# Substitutions in a nanobody against an Armillaria F-box protein

The target was an F-box domain-containing protein from Armillaria.

Target sequence: MYRQQTLQPMRSSTVTRLILTWCLFIPDEFLASYIELELSSYSTLTNLQCLTVETCPHINTFLRALSTRPGRNIMFPKMSKLDIESGSGDVLDMRILVELVESRRDQGALREFKIMWQQGFVNDDADTRSRWQQLCAPGGGIQISASITGL

Starting nanobody, numbered sequentially along the chain: QVQLQESGGGLVQAGGSLTLSCAVSGLRGIILSFGWFRQAPGKEREFVAAIFPAGGPTYYTDSVKGRFTISRDNAKNTVFLQMNSLKPEDTAVYYCAAKILRIVDSDDELKSNKYWGQGTQVTVSS

The predicted pose of the binder on its target:
Amino acid sequence: MYRQQTLQPMRSSTVTRLILTWCLFIPDEFLASYIELELSSYSTLTNLQCLTVETCPHINTFLRALSTRPGRNIMFPKMSKLDIESGSGDVLDMRILVELVESRRDQGALREFKIMWQQGFVNDDADTRSRWQQLCAPGGGIQISASITGL
Amino acid sequence: QVQLQESGGGLVQAGGSLTLSCAVSGLRGIILSFGWFRQAPGKEREFVAAIFPAGGPTYYTDSVKGRFTISRDNAKNTVFLQMNSLKPEDTAVYYCAAKILRIVDSDDELKSNKYWGQGTQVTVSS
């Protein structure tokens, strides 16, 4: 016996805002594939403009999954605003953060990025630091509002 | 208001079987995934199994692989946990969880959130 899940009449083409409360309930060893599968569930939201992440317990895995990459379709191709509120647990990997923002600015439509991260950061080597400074500077092509503890 | 209701718990002899179920009511959206967790006395709640939407993968903690099977009936918004070859160490309160994508304000905004059931006791006697 077969039945589709029942949803209020909603067309994927009309959805412009998605709010993720990223409270995963699976162990870390499954996390990367779970995040990719869940994000792929949203791939029909082709008109999504704003993504807000209210909690993100595995920030680096999420950022990596959301990055654009050669040979992959661009998820949320019209997404112009990404807002990441403080999560728990992980120290932010600045290399992964810079790669996300650069890829989405260059290969996608991202023009506003906000992050509040209280857990600190790692991997701010000289190259990564310079690239982040260029992104944040006037003329960087993207409006960044970042509050990262220790940066 | 979304609500999760577990059933099927009880007392069973070691080597026996139980089927837990958890039904979701009050749903204005779709269920992305279901999970089962358990909490034994004096221990933290631990992951047991998860199932992604139809055709998606299932995941199990190592101590239950080969003995437990998670499944879902999307028409009934229900998840099941078939527990076979039960051991005394499987004794716990079992909690259902679901990650649900809801319509929030208007047709243009969705929100995903996690919901928990109240729990059902499983006791395995030797």

All structures, and all judgments of whether a change strengthened, weakened or preserved binding, were computed rather than measured.

Mutant 1. With Asp108Gln/Lys111Val, predicted binding came out about equal to that of the starting design, which remained the current lead. In CDR3, Gln108 lost a side-chain hydrogen bond to target Thr16 but kept the backbone pairing with Thr16 and Arg17. Val111 still lay against target Ile19, without lysine's salt bridge to Glu54. Neither polar contact seemed essential, although new contacts elsewhere may have compensated.

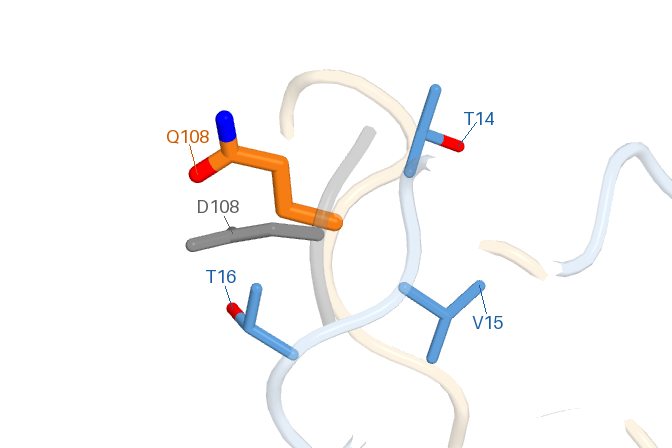
Asp108Gln is shown with the old side chain in gray, the new one in orange, and target Thr14, Val15 and Thr16 in blue. The close-ups each come from a single predicted structure, whose polar contacts are dashed; the description keeps to bonds found in a majority of the models.

Mutant 2. When Arg28Phe/Ala97His was introduced into the current lead, modelled binding was weakened. Neither original residue had a stable contact with the target; Phe28 only grazed target Gln5 and Leu7, and His97 found no steady partner. Binder Ser112, however, lost its backbone hydrogen bond with target Thr21, suggesting an indirect disturbance of CDR3.

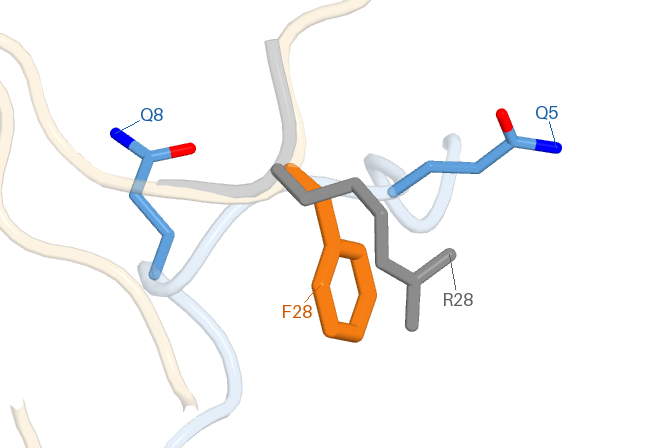
Arg28Phe is shown with target Gln5 and Gln8.

Mutant 3. The Leu27Glu/Ser112His variant showed greatly reduced predicted binding. Position 27 made no lasting contact in either form. His112 gained hydrogen bonds to target Thr21, Glu38 and Tyr42, but serine's backbone-to-backbone pairing with Ile19 and Thr21 disappeared. The larger ring probably pushed CDR3 off this target strand, a cost the new bonds could not repay.

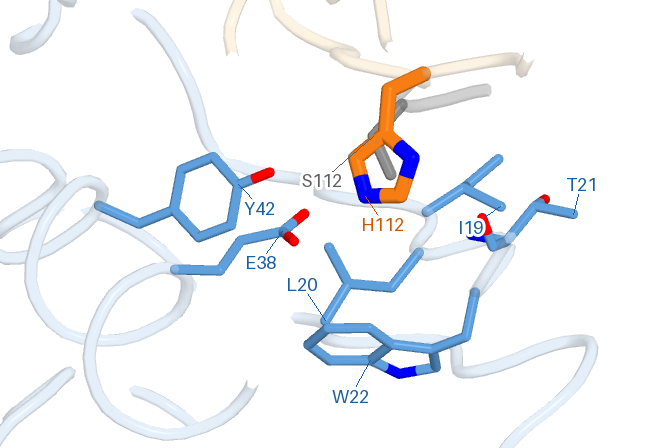
Ser112His is shown with target Ile19 through Trp22, Glu38 and Tyr42.

Mutant 4. The binder bearing Leu110Ser/Lys114Tyr was predicted to engage the target less tightly than the current lead did. Ser110 kept its backbone hydrogen bonds but gave up leucine's packing against target Met10, Val15 and Leu45. Tyr114 met target Trp22 and Cys23 instead of Cys23 and Phe25, and the nanobody shifted on the target. A small polar residue covers a hydrophobic cluster poorly, which may explain the loss, though the two substitutions were not separated.

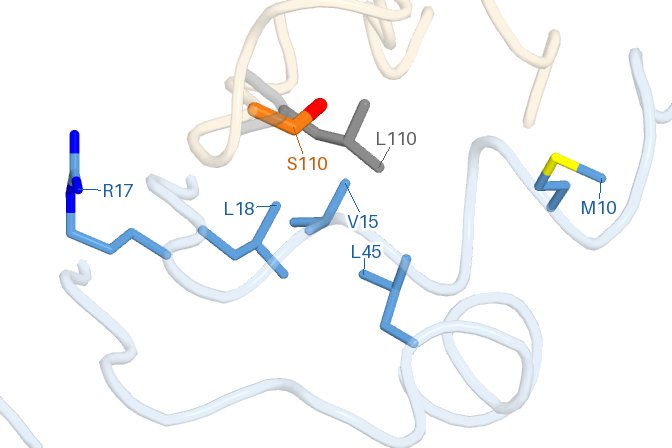
Leu110Ser is shown with target Met10, Val15, Arg17, Leu18 and Leu45.

Mutant 5. With Phe34Trp/Ser112Phe, computed binding came out far weaker than for the current lead. The complex could not be modelled reliably, so the new contacts were unknown. Beforehand, Phe34 had made no stable contact, whereas Ser112 had paired with the target strand. This second bulky residue at 112 supported the idea that space there was tight, although Trp34 might also have disturbed the nanobody itself.

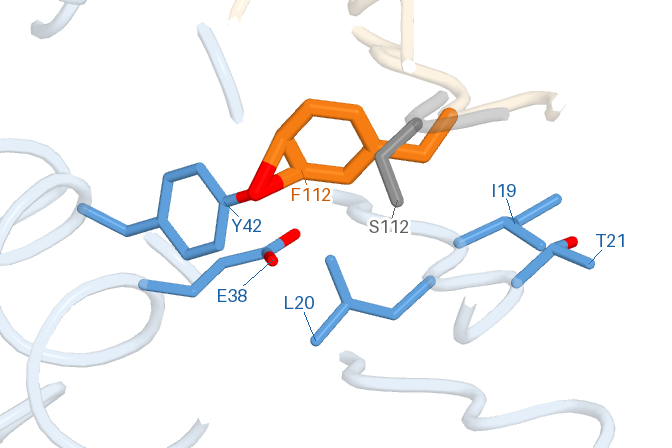
Ser112Phe is shown with target Ile19, Leu20, Thr21, Glu38 and Tyr42.

Mutant 6. When Ile31Ser/Phe52Val was introduced into the current lead, predicted binding was left essentially unchanged, and the pair was not kept. Position 31 had no steady partner before or after. In CDR2, Val52 retained contact with target Tyr34 but no longer reached Leu37. New packing by other binder residues against target Phe25 and Ile26 may have made up the difference.

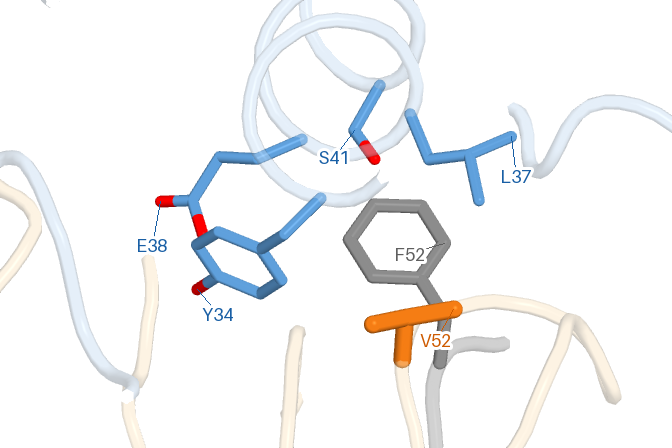
Phe52Val is shown with target Tyr34, Leu37, Glu38 and Ser41.

Mutant 7. The Ala54Asn/Lys99Arg variant showed improved predicted binding and became the current lead. Where Ala54 had made no lasting contact, Asn54 hydrogen-bonded to target Gln4 and Ser40. Arg99 preserved the salt bridge to target Glu38, added a hydrogen bond to the Thr21 backbone, and rested against Trp22, Leu24 and Tyr34. Arginine's flat guanidinium group can donate several hydrogen bonds while packing on its faces, which plausibly suited this partly charged, partly hydrophobic site. Binder Phe52 also picked up target Ile26 and Phe30. Either substitution, or both, could have produced the gain.

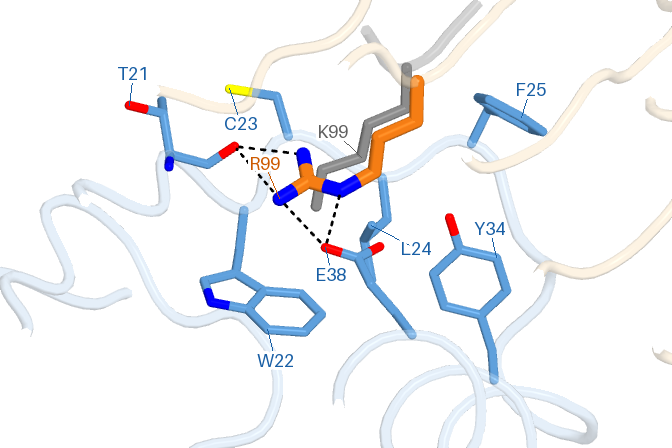
Lys99Arg is shown with target Thr21 through Phe25, Tyr34 and Glu38.

Mutant 8. The binder bearing Phe52Leu/Ile103Met was expected to engage the target less tightly than the current lead did. Phe52 had spanned target Ile26, Phe30, Tyr34 and Leu37, whereas leucine reached only Ile26 and Tyr34. Met103 touched target Met10 just as isoleucine had. Reduced coverage at 52 therefore seemed the likelier cause. Valine had been tolerated there in mutant 6, but with a different partner substitution and before the ring had acquired its wider contacts.

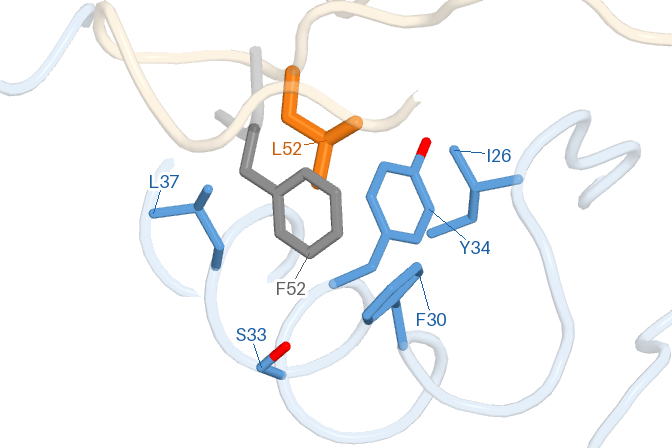
Phe52Leu is shown with target Ile26, Phe30, Ser33, Tyr34 and Leu37.

Mutant 9. With Leu32Arg/Pro53Ile, modelled binding came out weaker than for the current lead. Arg32 stayed against target Tyr42 and exchanged packing with Glu38 for a hydrogen bond to Ser41. Pro53 had nestled against Tyr34, Leu37 and Glu38 on the target's helical surface, but Ile53 merely brushed Tyr2. Binder Phe52 also lost contacts, and binder Asp62 came close to the like-charged target Glu29. Proline's rigid ring may have been holding CDR2 in a favorable shape.

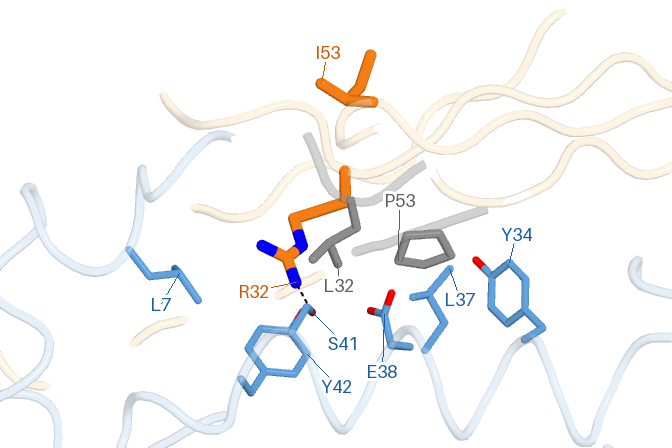
Leu32Arg/Pro53Ile is shown with target Leu7, Tyr34, Leu37, Glu38, Ser41 and Tyr42.

Mutant 10. When Ser112Ala/Lys114Ser was introduced, predicted binding was improved, and both substitutions joined the current lead. Ala112 kept the backbone pairing with target Ile19 and Thr21, consistent with a site that needed a small residue but no hydroxyl. Ser114 replaced lysine's packing against target Cys23 and Phe25 with a hydrogen bond to the Cys23 backbone. Binder Arg99 and Trp116 now reached Phe25, perhaps using room the lysine had vacated. The share owed to each substitution remained unresolved.

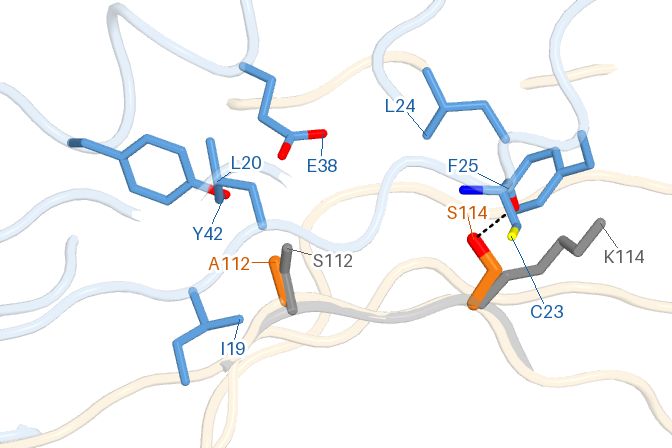
Ser112Ala/Lys114Ser is shown with target Ile19, Leu20, Cys23 through Phe25, Glu38 and Tyr42.

Mutant 11. The Ser106Gly/Asp108Thr variant showed essentially unchanged predicted binding, so the current lead stood. Neither residue at 106 contacted the target steadily. Thr108 lost aspartate's side-chain hydrogen bond to target Thr16 while keeping the backbone bonds to Thr16 and Arg17. As in mutant 1, this position appeared to work mainly through its backbone.

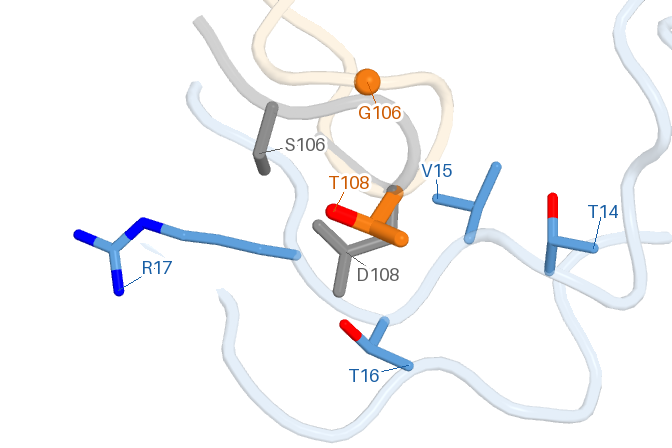
Ser106Gly/Asp108Thr is shown with target Thr14 through Arg17.

Mutant 12. The binder bearing Ser33Tyr/Asn113Tyr was predicted to engage the target far less tightly than the current lead did. Binder Ser33 had hydrogen-bonded to target Tyr34; its replacement pressed against Leu24 and Tyr34 without that bond. Tyr113 kept only a glancing contact with target Thr21, where asparagine had packed. Binder Phe52 and Pro53 both lost contacts, suggesting that bulk at 33 wedged CDR2 away, although Tyr113 may have contributed to the decline.

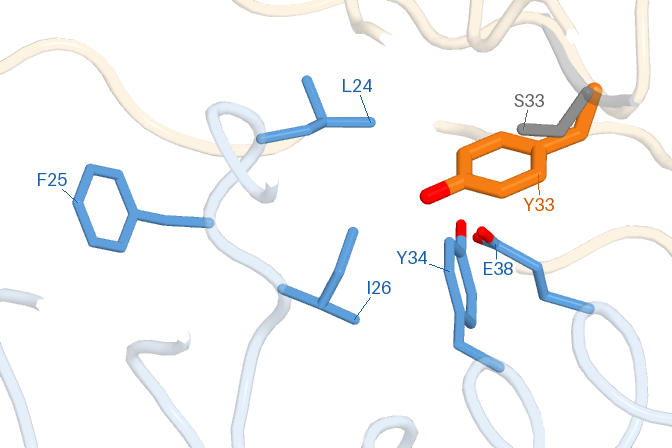
Ser33Tyr is shown with target Leu24, Phe25, Ile26, Tyr34 and Glu38.

Mutant 13. With Asp107Gly/Asp108Thr, computed binding came out about equal to that of the current lead, which was retained. Position 107 only skimmed the target loop around Thr14 in either form, and Thr108 again preserved the backbone pairing. Binder Leu32 lost its contact with target Tyr42 at no evident net cost. Neither negative charge seemed important to the interface.

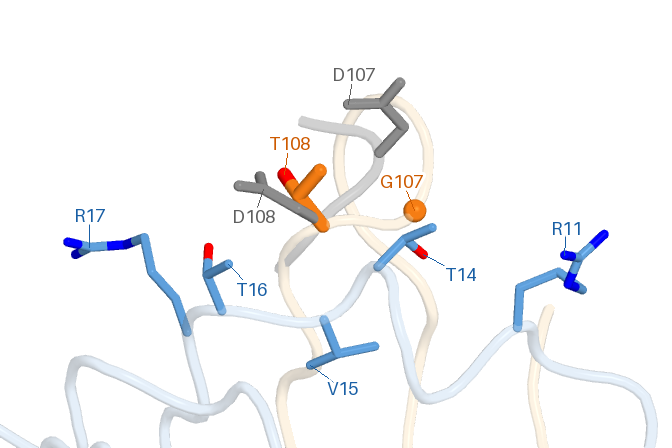
Asp107Gly/Asp108Thr is shown with target Arg11 and Thr14 through Arg17.

Mutant 14. When Phe52Leu/Arg99Gly was introduced into the current lead, modelled binding was greatly weakened. Leu52 held target Tyr34 and Leu37 but lost Ile26 and Phe30. Gly99 gave up the salt bridge to target Glu38, the hydrogen bond to Thr21 and nearly all packing against Leu24 and Phe25. The drop exceeded that of mutant 8, which also carried Phe52Leu, pointing to a substantial role for Arg99, although the two backgrounds differed.

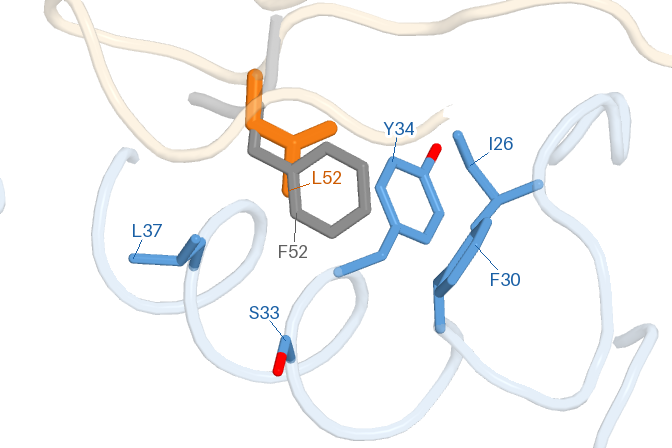
Phe52Leu is shown beside target Ile26, Phe30, Ser33, Tyr34 and Leu37.

Mutant 15. The Ser106Gly/Asp108Gly variant showed about the same predicted binding as the current lead and was not adopted. Position 106 still had no stable contact. Even without a side chain, Gly108 maintained the backbone hydrogen bonds with target Thr16 and Arg17, the clearest sign that aspartate's extra bond to Thr16 was dispensable.

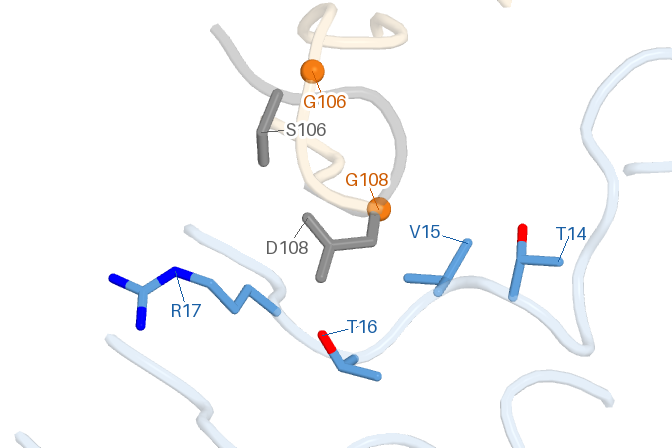
Ser106Gly/Asp108Gly is shown with target Thr14 through Arg17.

The best design overall was mutant 10, carrying Ala54Asn/Lys99Arg/Ser112Ala/Lys114Ser. It was predicted to bind far better than the starting nanobody, and its interface was modelled with confidence.

Final sequence: QVQLQESGGGLVQAGGSLTLSCAVSGLRGIILSFGWFRQAPGKEREFVAAIFPNGGPTYYTDSVKGRFTISRDNAKNTVFLQMNSLKPEDTAVYYCAARILRIVDSDDELKANSYWGQGTQVTVSS

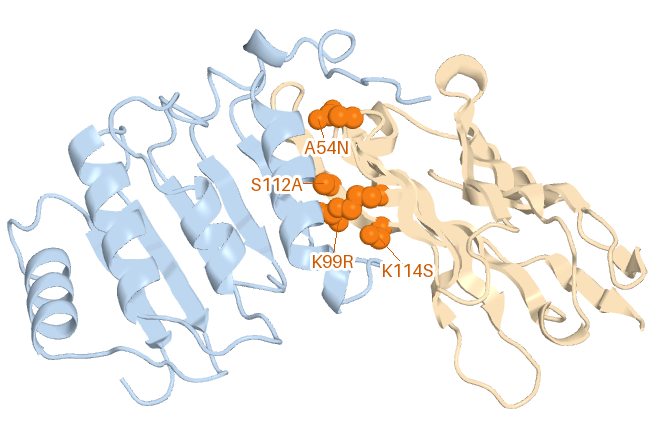
The final complex is shown with the target in pale blue, the binder in pale orange, and the side chains that differ from the start as orange spheres.

Against this target, the predictions favored a CDR3 whose backbone at positions 108, 110 and 112 paired with target Thr16, Arg17, Ile19 and Thr21. They preferred hydrophobic leucine at 110, facing target Met10, Val15 and Leu45, and a small residue at 112. Arginine at 99 linked target Glu38 to the Thr21 backbone, while a short polar serine at 114 bonded to target Cys23. Along the target's helical surface, the favored binder offered leucine at 32, a small hydrogen-bonding residue at 33, an aromatic ring at 52, proline at 53, and asparagine at 54, which ended up bonded to target Ser40 and Ser41.

Binder positions 106 to 108 and 111 tolerated the substitutions tried. Because substitutions always came in pairs, preferences at single positions remained inferences. Within that limit, the predictions argued most strongly against bulky rings at 112, 33 or 113 and against removing the side chain at 99, and they also disfavored trimming the hydrophobic contacts at 110 or, in the improved designs, at 52.